The target is a DUF6884 domain-containing protein from Flavobacteriales.

Target sequence: MLAYCTYCSAKKTHSEELLPAIDLYKSERITAVFNLAKTECRRFLILSGKLGVIEPYQKIDYYDHLLKPSEVDGHAELVASQLKEKKISQLVFFMNSITHDKNIKPYADCIIKAAAKSQISIEFRDAPFSD

Starting nanobody binder, numbered sequentially along the chain: QVQLQESGGGLVQAGGSLRLSCAASGRTLNLGTVGWFRQAPGKEREFVATILLKYGIEYYTDSVKGRFTISRDNAKNTVYLQMNSLKPDDTAVYYCAANNNYFGSWPFENDLYYWGQGTQVTVSS

Structure prediction before any mutation:
Amino acid sequence: MLAYCTYCSAKKTHSEELLPAIDLYKSERITAVFNLAKTECRRFLILSGKLGVIEPYQKIDYYDHLLKPSEVDGHAELVASQLKEKKISQLVFFMNSITHDKNIKPYADCIIKAAAKSQISIEFRDAPFSD
Amino acid sequence: QVQLQESGGGLVQAGGSLRLSCAASGRTLNLGTVGWFRQAPGKEREFVATILLKYGIEYYTDSVKGRFTISRDNAKNTVYLQMNSLKPDDTAVYYCAANNNYFGSWPFENDLYYWGQGTQVTVSS
């Protein structure tokens, strides 16, 4: 199964209630990739720095965590396990350049390692917006 | 059509350094992914390093991490592999490979359509 995927955002909606992930993250990029996936009838996943890959309607708590380089190996193991459970065989990962935002690099490293560990193909595409 | 040529191999003492070059011939290329691979006698070819040029993502096999650096020179349409702290176990024929597309896939070899002829690196003790 092919999924479109992009990383989470720092800007989030504050709420005492659980929110669907797509409503928690305040990002034109995430919304645009989600809408593209719907138009092309593809699964959509969000790479969270805390929760691994999550579904757009999965309800999650507010959190404030940026994936750090030291955490990438363990997080990639979590993500690889999740991708296998979700029966994903192909990923298209949408991202901006790390030369403009180095905080993206741990997320890119994570998804590459997770794809290698789960033996799935991954393609990279330009994200339509930046945060 | 892309033709790749490796250079910079040779004989070096353990602990030494070499810089390999991978040049694309003919004209400006829209390379998406460039990788380095190596094959020692009697062994399967193995992945060494890759760069996804548009995104600036570099990835290294564990045995070379911290010693090897992949880089590019856009003006010369060339990708380099700087190899420091060389060990006898690094002895191999080194190949560069490339694709026009901006994707990496597992296994990386399956998506690289253009391959060079290889350059020998020999690390003596």

All structures and binding outcomes here are computed rather than measured, so experiments might show something different.

## Leu52Gln and Trp106Asn

Consider Leu52Gln with Trp106Asn in the binder. Do they raise, lower, or preserve predicted binding?

They lower it, so the starting design remains the reference, the best so far. Leu52 in CDR2 rests against target Phe124, and Trp106 in CDR3 against target Ala116. The variant has no reliable modelled placement, perhaps because two hydrophobic contacts turn polar.

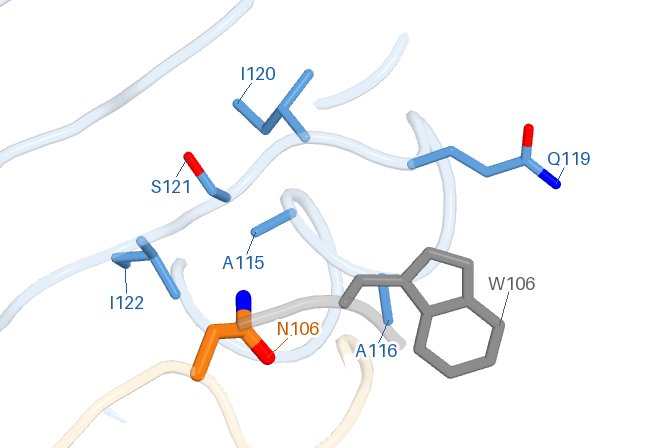
Trp106Asn on the reference pose near target Ala116 and Ile122, with the old side chain gray, the new orange and target residues blue. Dashes in these pictures mark polar contacts in a single prediction; the description keeps to bonds found in a majority of the models.

## Tyr59Trp and Phe108Ile

Are Tyr59Trp and Phe108Ile expected to hurt binding?

No, they are essentially neutral, and the reference stays. Tryptophan at CDR2 position 59 meets target Ile112 and Lys113 just as tyrosine does. Neither residue at CDR3 position 108 keeps a consistent contact.

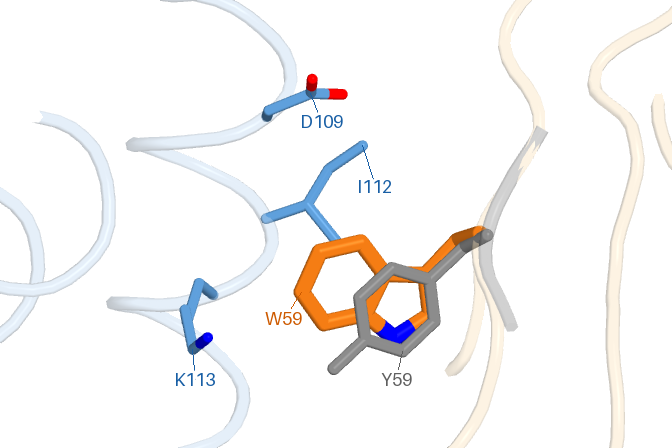
Tyr59Trp beside target Asp109, Ile112 and Lys113.

## Tyr59Asp and Phe103Asn

Will Tyr59Asp and Phe103Asn let the binder engage the target more strongly?

Yes, in the prediction, and this variant becomes the reference. Asp59 gives up target Ile112 and Lys113, while CDR3 position 103 leaves target Glu123 and only grazes Phe124. Backbone hydrogen bonds form from binder Tyr55 to target Ile98 and from binder Gly104 to target Phe124, which may outweigh the lost packing.

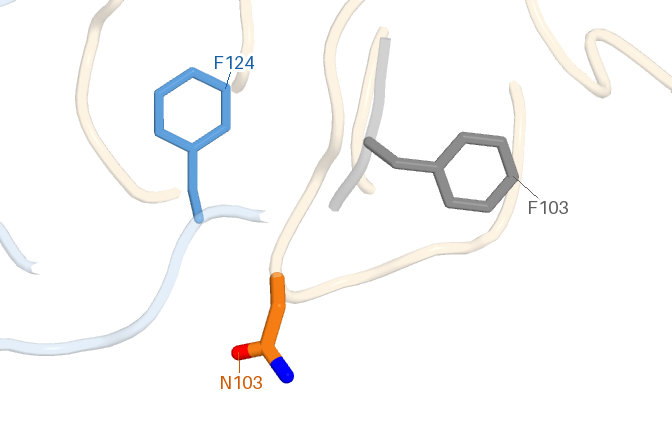
Phe103Asn near target Phe124, with the old binder laid onto the new pose.

## Ile57Thr and Ser105Leu

Does the Ile57Thr, Ser105Leu variant enhance binding?

No, it greatly reduces predicted binding and is dropped. In the reference, CDR2 Ile57 nestles among target Met95, Ala108 and Phe124, while CDR3 Ser105 skims the target strand at Ile122 to Phe124. The variant cannot be placed reliably; threonine's hydroxyl may suit that hydrophobic patch poorly.

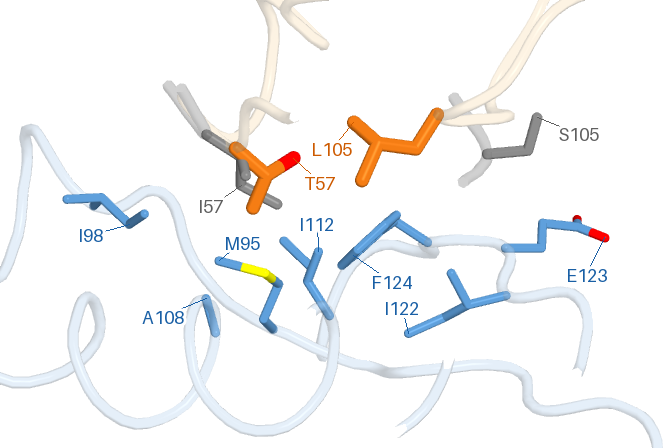
Ile57Thr and Ser105Leu with target Met95, Ala108, Ile122 and Phe124.

## Leu52Ile and Ile57Ser

Is the Leu52Ile, Ile57Ser variant a stronger binder?

No, it is predicted to be far weaker, and the reference stands. Both original side chains touch target Phe124, and no dependable complex emerges once they change. Small, polar serine probably covers the patch badly, though altered branching at binder position 52 could also matter.

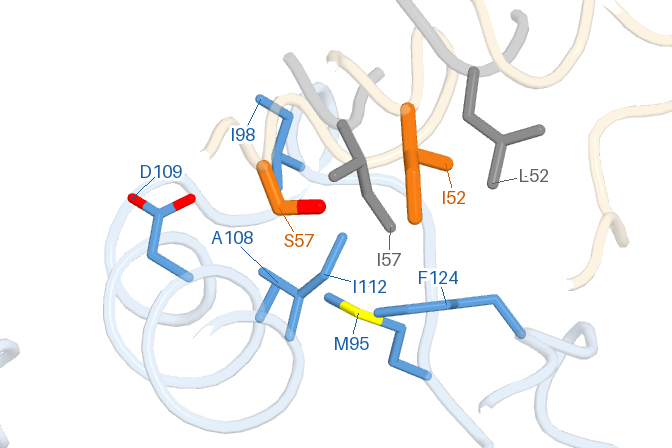
Leu52Ile and Ile57Ser near target Met95, Ala108 and Phe124.

## Tyr55Ser and Ser105Tyr

Consider Tyr55Ser with Ser105Tyr. Do they raise, lower, or preserve binding?

They sharply lower predicted binding and are discarded. CDR2 Tyr55 lies against target Met95, Phe124, Arg125 and Asp126, and hydrogen bonds to the last two and Ile98. Serine probably cannot span that surface, and Tyr105 adds bulk at a glancing contact. The variant's position is uncertain.

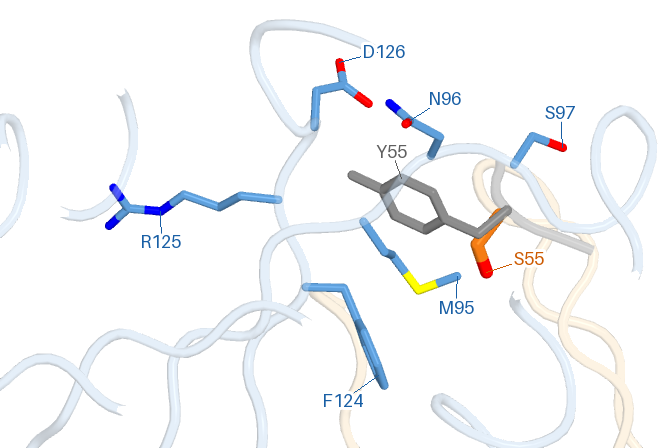
Tyr55Ser on the reference pose near target Met95, Phe124 and Asp126.

## Tyr55Asn and Gly56Phe

Would Tyr55Asn and Gly56Phe hurt binding?

Yes, predicted binding suffers badly, so neither is kept. Asparagine lacks the ring behind Tyr55's broad packing, and phenylalanine may crowd CDR2 where Gly56 brushes target Ile98 and Thr99. Without a trustworthy modelled complex, both explanations are tentative.

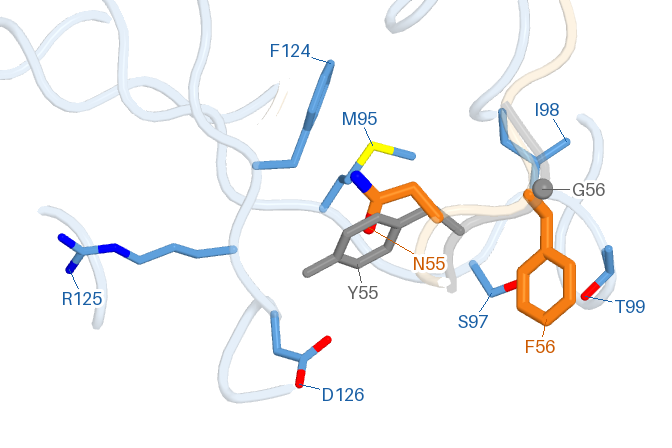
Tyr55Asn and Gly56Phe on the reference pose near target Ile98, Thr99 and Asp126.

## Leu52Ile and Ile57Met

Will Leu52Ile and Ile57Met make the binder engage more strongly?

No, it is predicted to engage much less strongly, and the reference holds. Both positions stay hydrophobic, yet their contacts with target Phe124 give way to an uncertain pose. This suggests that side-chain shape matters as well as hydrophobicity.

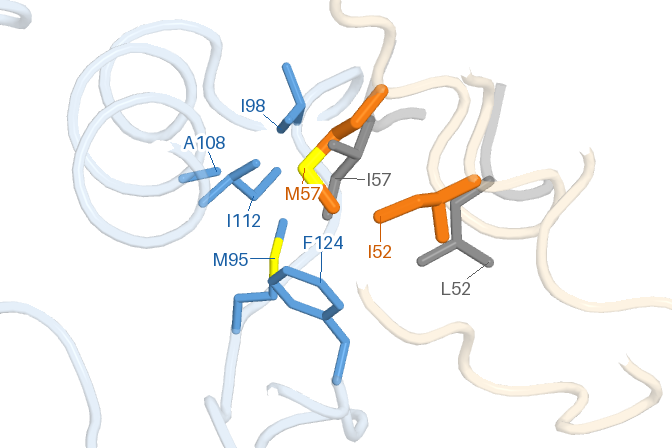
Leu52Ile and Ile57Met beside target Met95, Ile112 and Phe124.

## Gly56Ala and Ile57Asp

Does the Gly56Ala, Ile57Asp variant enhance binding?

No, predicted binding falls steeply, and the variant is set aside. It has no convincing placement. Aspartate would bring charge to target Met95, Ala108 and Phe124, probably a costly burial, and alanine may restrict a backbone that glycine leaves free.

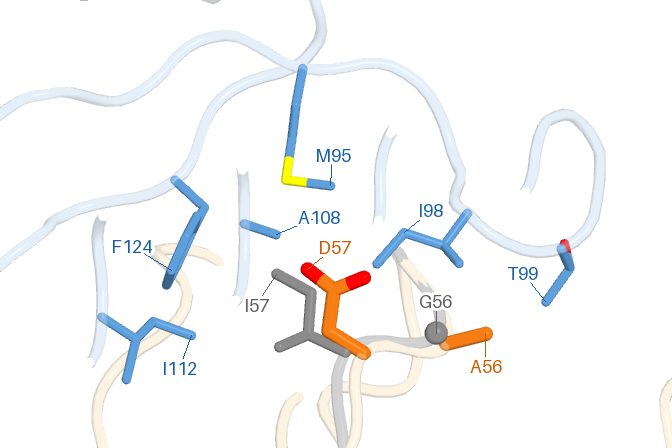
Gly56Ala and Ile57Asp on the reference pose near target Met95, Ile98 and Phe124.

## Gly56Leu and Ile57Pro

Is the Gly56Leu, Ile57Pro variant a stronger binder?

No, it is modelled as far weaker, leaving the reference unchanged. Leucine adds bulk near target Ile98 and Thr99, while proline constrains the backbone where Ile57 meets the hydrophobic patch. CDR2 may be distorted, but the variant's contacts cannot be established.

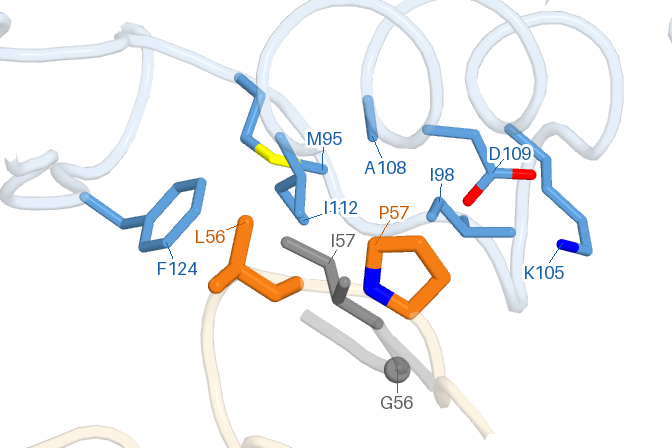
Gly56Leu and Ile57Pro on the reference pose near target Met95, Ile98 and Ala108.

## Lys54Arg and Asp59Tyr

Consider Lys54Arg with Asp59Tyr. Do they raise, lower, or preserve binding?

They raise predicted binding, and both enter the reference. CDR2 Arg54 keeps lysine's salt bridge to target Asp126 and adds packing there, as its broad guanidinium group allows. Restored Tyr59 reaches target Ile112. Binder Asp62 pairs with target Lys113, and binder Asn103 hydrogen bonds to the backbone of target Phe124, a residue that binder Ile57 loses. Either substitution could drive the gain.

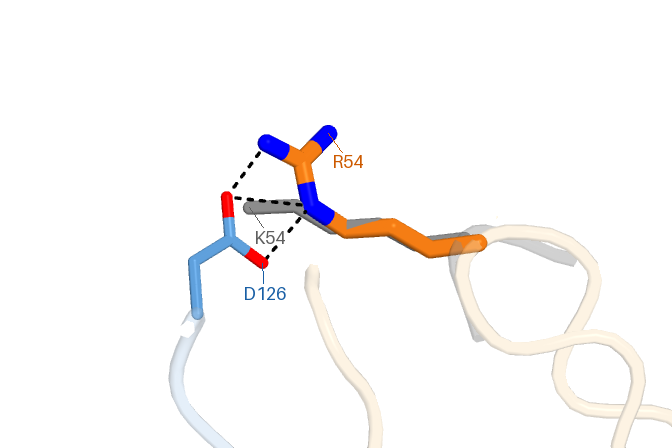
Lys54Arg beside target Asp126.

## Glu58Thr and Ser105Thr

Do Glu58Thr and Ser105Thr hurt binding?

No, they are predicted to help, and both are carried forward. CDR2 position 58 grazes target Asp109 before and after, so removing its negative charge may ease repulsion. Thr105, like serine, only skims the target strand. Binder Ile57 regains target Phe124, binder Asn103 moves its hydrogen bond to target Asp126, and binder Asp62 loses its salt bridge. No single contact clearly explains the result.

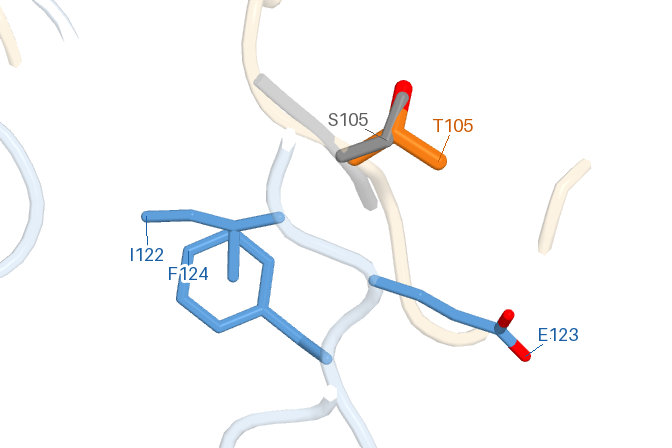
Ser105Thr alongside target Ile122, Glu123 and Phe124.

## Leu52Phe and Tyr55Gln

Will Leu52Phe and Tyr55Gln let the binder engage more strongly?

No, less strongly in the prediction, so the reference stays. Phe52 keeps target Phe124 and adds Ile112. Gln55, however, retains only target Phe124, giving up tyrosine's other packing and its hydrogen bonds. That loss plausibly outweighs the added contact.

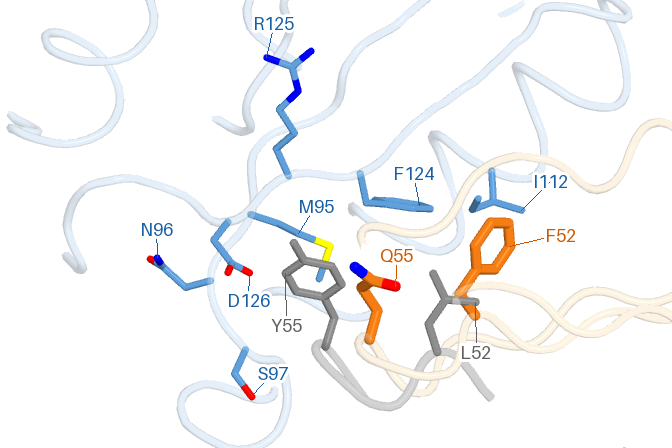
Leu52Phe and Tyr55Gln near target Met95, Ile112, Phe124 and Asp126.

## Tyr55Phe and Gly104His

Does the Tyr55Phe, Gly104His variant enhance binding?

No, it reduces predicted binding and is not kept. Phe55 preserves the ring's packing but loses the hydrogen bonds to target Asp126, while CDR3 His104 retains glycine's backbone bond to target Phe124. The missing hydroxyl is a plausible cause, although binder Asn103, Trp106 and Phe108 also lose contacts.

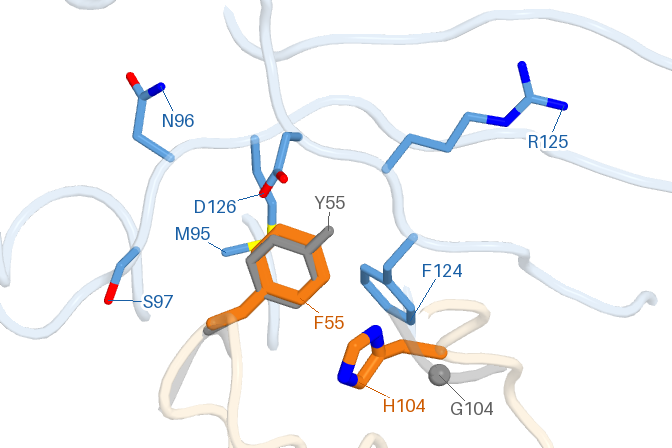
Tyr55Phe and Gly104His with target Met95, Phe124 and Asp126.

## Leu52Tyr and Gly104Phe

Is the Leu52Tyr, Gly104Phe variant a stronger binder?

No, it is computed to be much weaker, and the reference holds. Tyr52 adds target Ile112 to its Phe124 contact. Phe104 trades a backbone bond with target Phe124 for packing against Ile112 and Ile122. Binder Tyr55 and Asn103 lose hydrogen bonds to target Ile98 and Asp126 respectively, suggesting that the new rings disturb the fit.

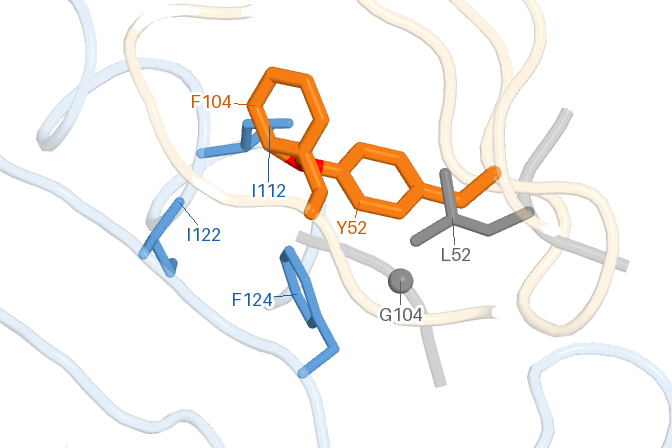
Leu52Tyr and Gly104Phe beside target Ile112, Ile122 and Phe124.

## Ile57Val and Gly104Val

Consider Ile57Val with Gly104Val. Do they raise, lower, or preserve binding?

They raise predicted binding, and this variant becomes the reference. Val57, branched like isoleucine, keeps target Met95, Ala108, Ile112 and Phe124. The pose shifts, and position 104 moves its backbone bond from target Phe124 to Ile122, which valine also packs against. Binder Thr58 gains a hydrogen bond to target Lys105, and binder Tyr59 reaches target Lys113 and Ala116. These gains appear to outweigh hydrogen bonds lost by binder Tyr55 and Asn103.

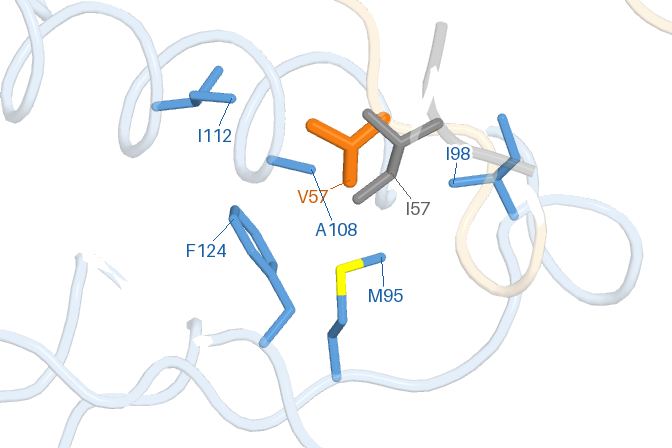
Ile57Val among target Met95, Ala108, Ile112 and Phe124.

## Thr105Leu and Trp106Arg

Would Thr105Leu and Trp106Arg hurt binding?

Yes, predicted binding suffers greatly, and both are dropped. In the reference, Thr105 touches target Ser121, while Trp106 covers target Ala116 and Gln119 and hydrogen bonds to the Ile120 backbone. The variant's placement is unreliable; flexible, charged arginine may be a poor replacement for the flat indole.

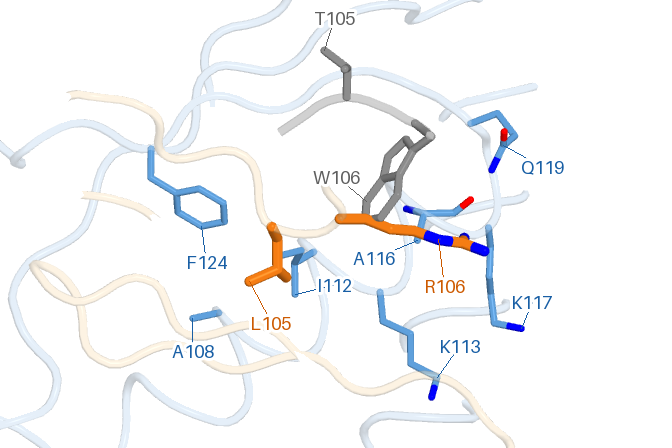
Thr105Leu and Trp106Arg on the reference pose near target Ile112, Ala116 and Gln119.

## Leu52Ile and Val104Gly

Will Leu52Ile and Val104Gly let the binder engage more strongly?

No, far less strongly in the prediction, so the reference remains. Ile52 still touches target Phe124. Gly104 loses valine's packing against target Ile122, and its backbone bond returns to Phe124. Despite new contacts from binder Thr105 and Trp106, binder Val57 loses target Ala108, and binder Thr58 and Tyr102 lose hydrogen bonds. Glycine may undo the shifted fit, though Ile52 could share the blame.

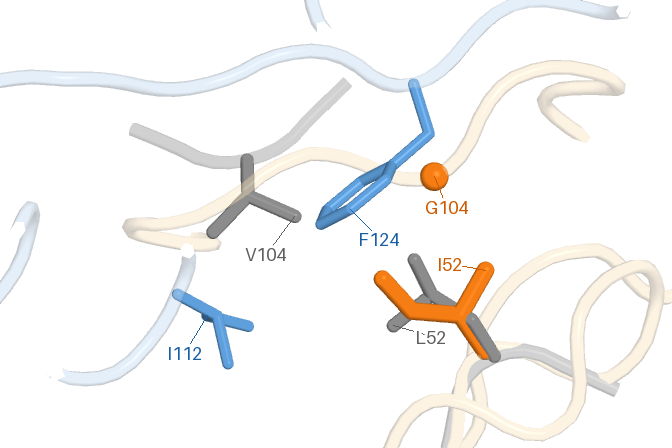
Leu52Ile and Val104Gly near target Ile112 and Phe124, with the old binder laid onto the new pose.

## What the target wants

The best design comes from the Ile57Val, Gly104Val variant and also carries Lys54Arg, Glu58Thr, Phe103Asn and Ser105Thr. It is predicted to bind far better than the start, with a confidently modelled interface.

Its sequence: QVQLQESGGGLVQAGGSLRLSCAASGRTLNLGTVGWFRQAPGKEREFVATILLRYGVTYYTDSVKGRFTISRDNAKNTVYLQMNSLKPDDTAVYYCAANNNYNVTWPFENDLYYWGQGTQVTVSS

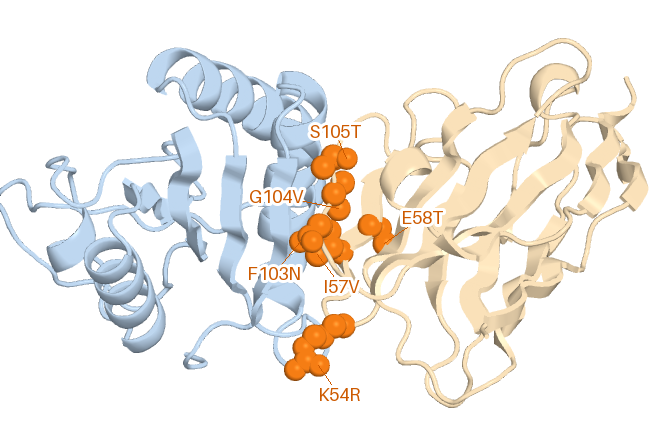
The whole final complex, with the target pale blue, the binder pale orange and side chains that differ from the start as orange spheres.

Because substitutions come in pairs, individual preferences are inferred. In CDR2, the predictions favor aliphatic Leu52 against target Phe124, and valine or isoleucine at 57 against target Met95, Ala108, Ile112 and Phe124. Binder Tyr55 supplies a ring for packing and a hydroxyl for target Asp126, which also pairs with the positive charge of binder Arg54. Along the target helix, neutral binder Thr58 hydrogen bonds and aromatic Tyr59 packs, though position 59 tolerates change.

In CDR3, they favor backbone bonds from binder Tyr102 and Val104 to target Phe124 and Ile122, modest polar residues at binder positions 103 and 105, and the indole of Trp106 over target Ala116. They disfavor variants with polar residues, methionine or proline at binder position 57, and those replacing Leu52, Tyr55, Gly56 or Trp106, although Gly56 changes only alongside another sensitive position.